Mutational analysis of a nanobody designed against 3-oxoadipate enol-lactonase 2

The starting design is a nanobody (VHH) whose three CDR loops rest on strands and neighbouring helices of 3-oxoadipate enol-lactonase 2 from Bacillaceae. All structures and binding effects are computed estimates, presumably reasonable but not measured.

Target sequence: MYYKTLTSPNSTEWVVFFHGFGGNSSIFYKQLKAFRSEYNLLLLDLPGHGKSPYPKGVDLFEYSAEKTMEILKQLNIKTAHFVGVSLGTIIMQEIALRKPTIIKSMVLGGATPKLKKWGEFLCRLSVFYPLRKTLPHMVPYRIFARVLLPKKNHSDSRKAFIKEAYKLSKETYLSWVLAGLNGYTTYDRLKETKNKIPKLYISGSEDHMFLQNTEVYANQEENAAMEIIPKCGHVCNIEESDRFNTLSISFMKKIDKISITA

Starting nanobody: EVQLQASGGGLVQPGGSLRLSCAASGIKLSKATVSWYRQAPGKQREVVATIYTFGLPEYQDSVEGRFTISRDMAKNTVYLQMNSLKPEDTAVYFCNALSSFSGGKEYWGQGTQVTVSS

Numbering is sequential along each chain and follows no antibody scheme. Binder Thr33 (CDR1) and Thr53 (CDR2) hydrogen-bond to target strand residue Glu227. Elsewhere in CDR2, Phe54 lies against target Leu200, Glu227 and Phe251, while Tyr52 and Glu58 engage target Arg243. CDR3 reaches target Glu215, Asn219, Met226 and Pro230. Each variant is built on and compared with the reference, the best design so far.

1. p.Ser100Val is predicted to bind worse than the starting design. This CDR3 position rests on target Met226 with either side chain, and binder Phe54 gains contact with target Leu247. The contacts do not explain the decline.

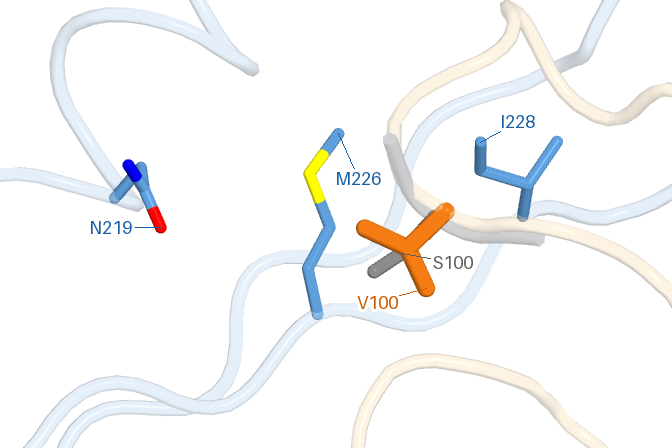
p.Ser100Val, with the old side chain in gray, the new in orange, and target Asn219, Met226 and Ile228 in blue. Only one of the repeated predictions is pictured each time, with dashes for its possible hydrogen bonds; a bond that most other predictions lack is treated as absent in the text.

2. p.Phe54Tyr is disfavored by the calculation. The ring keeps its partners, adds target Leu247 and hydrogen-bonds to target Ser250. That bond may not repay the cost of stripping water from a hydroxyl in a largely hydrophobic site.

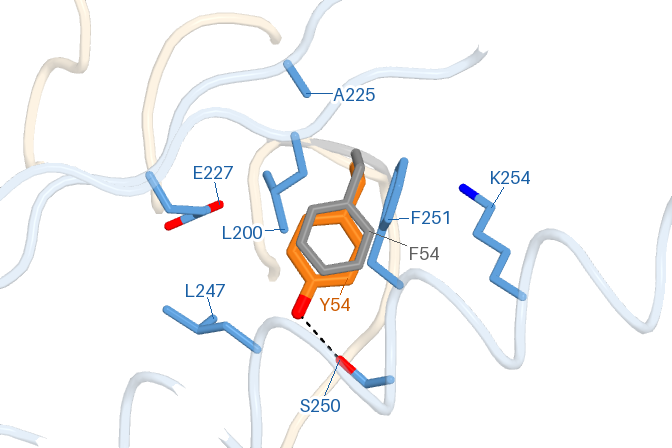
p.Phe54Tyr among target Leu200, Glu227, Leu247, Ser250 and Phe251.

3. With p.Leu56Trp, the modelled interaction gets stronger, and this variant becomes the reference. In CDR2, leucine meets only target Ser250, whereas tryptophan extends along the helix to Lys254 and Lys257. The broad indole plausibly benefits from covering the lysines' aliphatic stems.

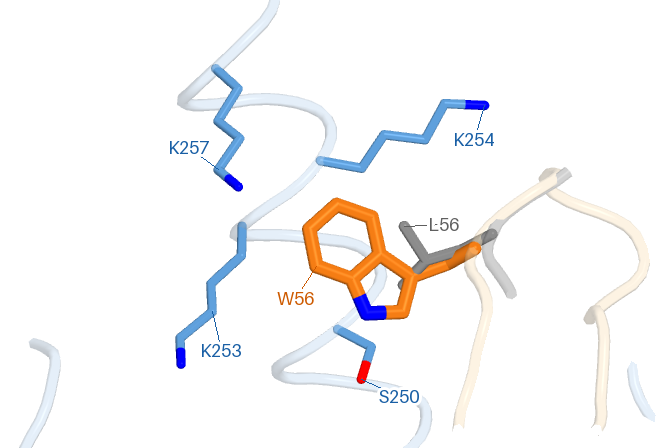
p.Leu56Trp beside target Ser250, Lys254 and Lys257.

4. p.Phe54Trp/p.Leu98Ile/p.Ser100Arg is far inferior by the score. In the reference, Phe54 fits between target strand and helix residues, while Leu98 and Ser100 touch target Pro230 and Met226, respectively. The variant cannot be placed reliably. Crowding by tryptophan or arginine is possible, but no mutation can be singled out.

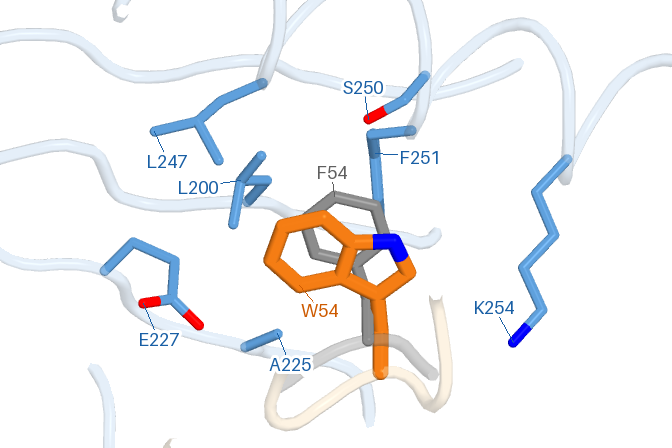
p.Phe54Trp with target Leu200, Glu227, Ser250 and Phe251.

5. p.Gly104Ile is predicted to bind much worse. The CDR3 glycine only grazes target Glu215 and Ile228, and no dependable binding mode emerges with isoleucine. The loop may need glycine's small size or backbone freedom.

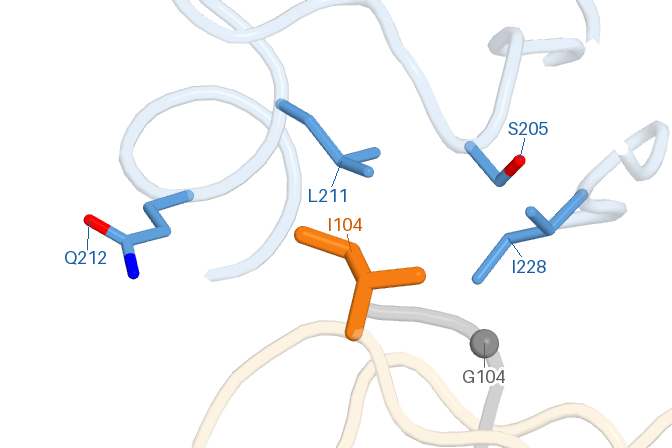
p.Gly104Ile near target Leu211, Gln212 and Ile228.

6. The calculation strongly disfavors p.Tyr52Asn/p.Gly55Ser/p.Leu98Arg. The variant gives up a ring that contacts target Glu227, Leu247 and Arg243, alters a glycine skirting target Lys254, and puts a charge where leucine meets target Pro230. Its placement is too uncertain to separate these effects.

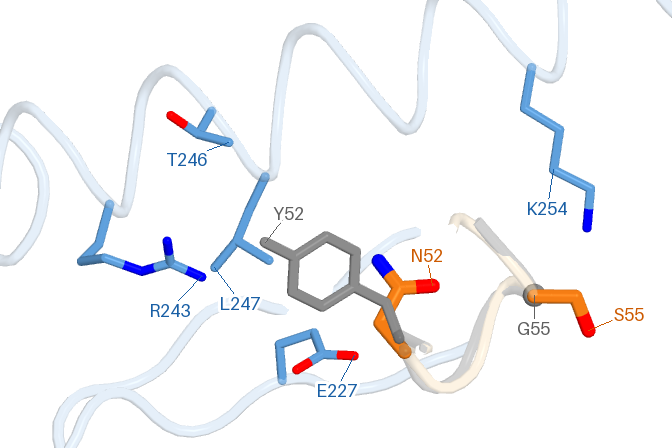
p.Tyr52Asn/p.Gly55Ser superposed on the reference pose, with target Glu227, Arg243, Leu247 and Lys254.

7. p.Phe101Leu leaves predicted binding about the same, and the reference stands. Phenylalanine in CDR3 leans on target Asn219, whereas leucine merely brushes Asn219 and Glu215. The ring's contact with this polar surface appears dispensable.

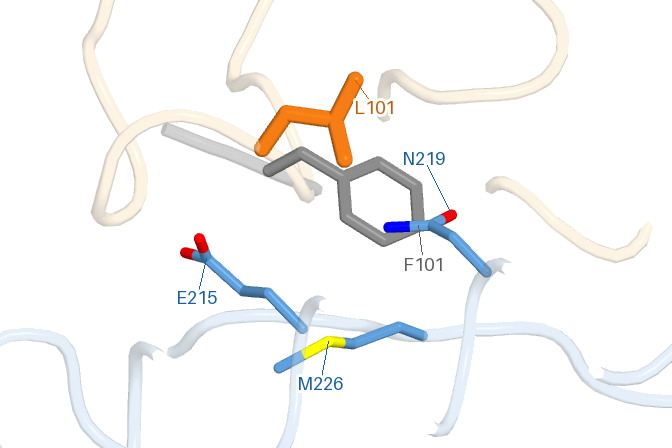
p.Phe101Leu near target Glu215, Asn219 and Met226.

8. p.Thr33Asn/p.Trp56Met/p.Phe101Gln is superior by the score, and all three mutations are carried forward. Asn33 keeps the hydrogen bond to target Glu227 and adds packing against it, while binder Thr53 gains packing with target Met226. Met56 retains only target Lys254, Gln101 makes little contact, and binder Ser102 loses a backbone hydrogen bond to target Glu215. A closer fit on the strand may outweigh these losses, although no mutation is tested alone.

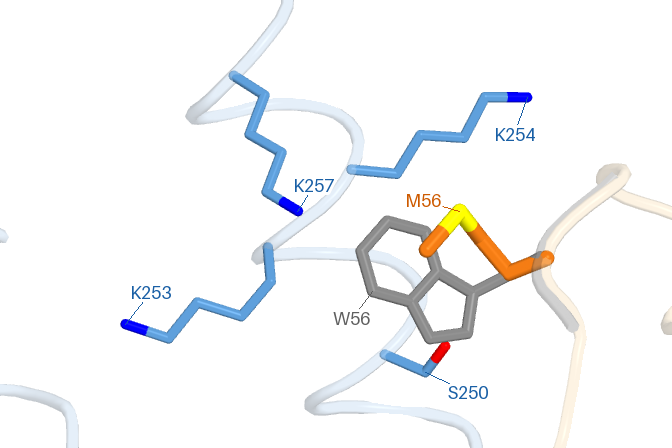
p.Trp56Met alongside target Ser250, Lys254 and Lys257.

9. With p.Tyr52Asn/p.Thr53Ser/p.Met56Leu, the modelled interaction gets much weaker. Asn52 lacks tyrosine's contacts with target Leu247 and Arg243. Ser53 preserves threonine's hydrogen bonds but not its packing against target Met226 and Glu227, and Leu56 loses target Lys254. Binder Asn33 and Phe54 also lose packing with Glu227. New contacts from binder Lys31 to target Ala218, Asn219 and Ala224 apparently cannot offset the looser fit.

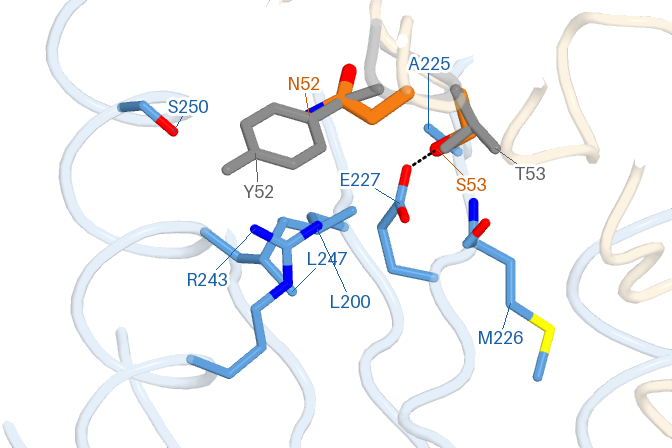
p.Tyr52Asn/p.Thr53Ser with target Met226, Glu227, Arg243 and Leu247.

10. p.Tyr52Phe is predicted to bind better and becomes the reference. The ring gives up target Glu227 and the hydrogen bond to Arg243, keeps Leu247 and adds Ser250. Binder Phe54 also reaches Leu247. Nonpolar packing against this helix seems to be worth more than the hydroxyl's bond.

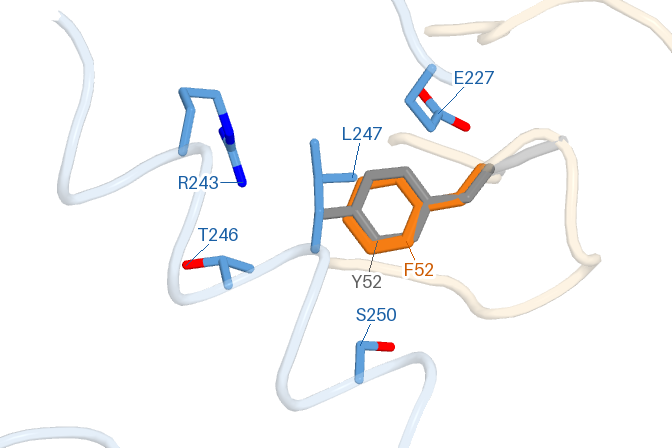
p.Tyr52Phe beside target Glu227, Arg243, Leu247 and Ser250.

11. p.Gly103Asn is essentially neutral by the score and is not retained. The CDR3 backbone still hydrogen-bonds to target Glu215, and the new side chain reaches target Leu211. A small polar amide probably gains little against leucine.

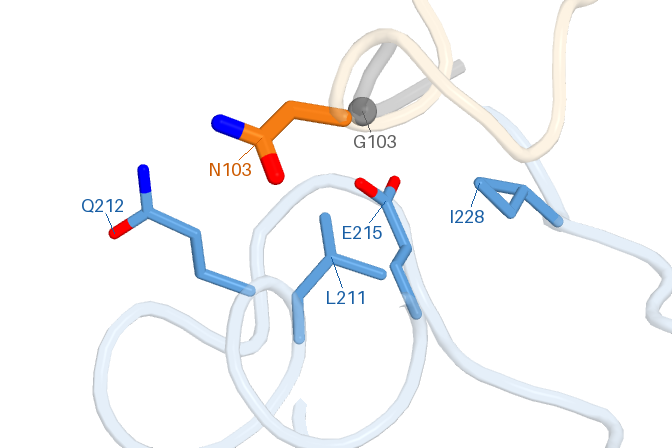
p.Gly103Asn near target Leu211, Gln212 and Glu215.

12. p.Phe52Ile is heavily disfavored by the calculation. Isoleucine keeps target Leu247 and trades Ser250 for Glu227, while binder Asn33 and Phe54 lose their packing with Glu227. Hydrophobicity alone seems insufficient, and a flat ring may help seat the neighbouring residues.

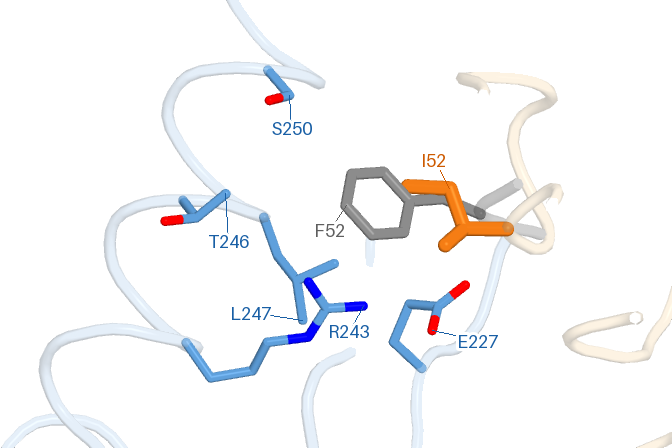
p.Phe52Ile with target Glu227, Leu247 and Ser250.

13. For p.Phe52Pro/p.Glu58Ile/p.Gly103Ala, predicted binding is far worse. Pro52 touches only target Leu247. Ile58 exchanges the salt bridge to target Arg243 for contact with Thr246 and Ser250, while Ala103 preserves the backbone bond to target Glu215. Loss of the ring, the charge pair or both is a likely cause.

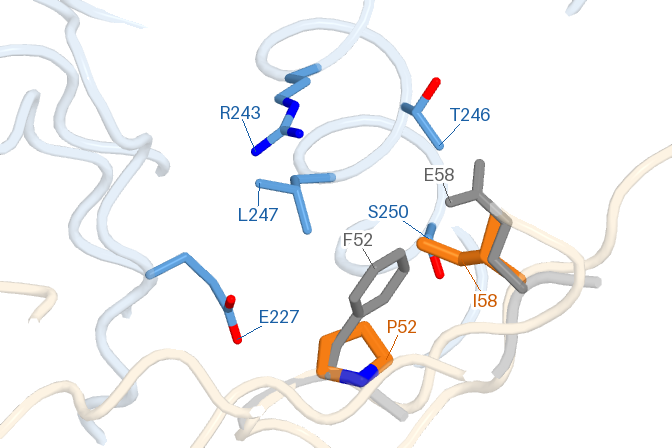
p.Phe52Pro/p.Glu58Ile beside target Arg243, Thr246, Leu247 and Ser250.

14. p.Gly55Asn/p.Ser100Val/p.Gly103Tyr is favored by the calculation and becomes the reference. Tyr103 replaces the backbone bond to target Glu215 with packing across Leu211, Gln212 and Glu215. Val100 keeps target Met226 and, like binder Leu98, adds target Ile228. Asn55 has no persistent partner. Wider CDR3 packing plausibly explains the gain. Valine alone is disfavored in variant 1, so it may either depend on its new context or be a cost that the other mutations offset.

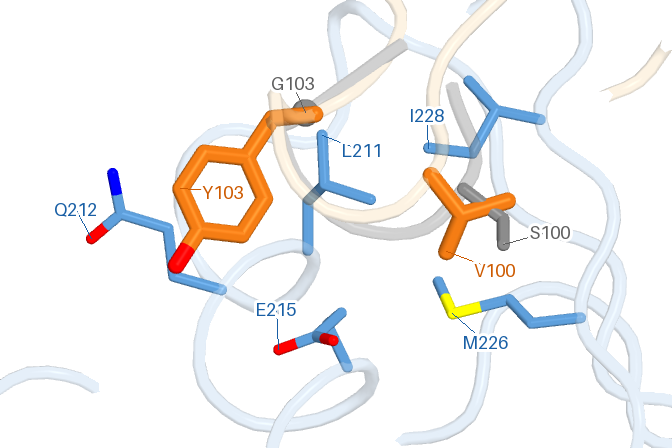
p.Ser100Val/p.Gly103Tyr with target Leu211, Gln212, Glu215, Met226 and Ile228.

Variant 14 is the best design overall, with a confidently modelled interface and far better predicted binding than the start. It carries p.Thr33Asn/p.Tyr52Phe/p.Gly55Asn/p.Leu56Met/p.Ser100Val/p.Phe101Gln/p.Gly103Tyr.

Final nanobody: EVQLQASGGGLVQPGGSLRLSCAASGIKLSKANVSWYRQAPGKQREVVATIFTFNMPEYQDSVEGRFTISRDMAKNTVYLQMNSLKPEDTAVYFCNALSVQSYGKEYWGQGTQVTVSS

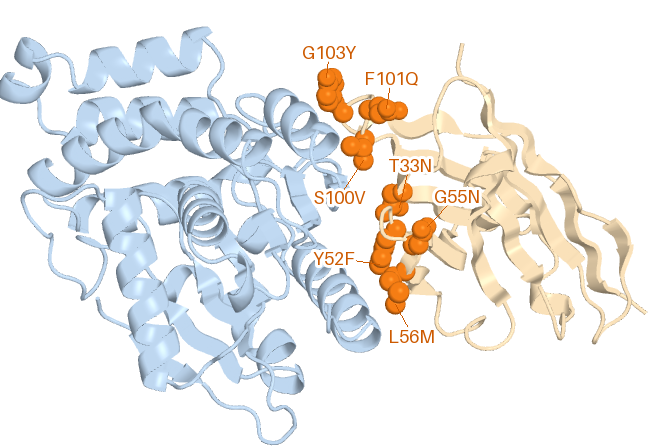
The final complex, with the target in pale blue, the binder in pale orange and side chains that differ from the start as orange spheres.

Against this target, the predictions favor a binder that hydrogen-bonds to the Met226–Glu227 strand segment and packs closely on either side. Binder Asn33 and Thr53 supply the polar centre. Phenylalanines at 52 and 54 together cover target Leu200, Leu247, Ser250 and Phe251. A long side chain at 56, methionine or tryptophan, reaches target Lys254, and binder Glu58 pairs with target Arg243. In CDR3, the favored combination places Leu98 and Val100 around target Ile228 and Tyr103 on the helix bearing Leu211, while position 101 tolerates change.

The calculations argue against ring hydroxyls at binder positions 52 and 54, a nonaromatic residue at 52, and isoleucine in place of Gly104. Tryptophan at 54, serine at 53, arginine at 98 or 100 and removal of Glu58 also warrant caution, although each is disfavored only in combination with other mutations.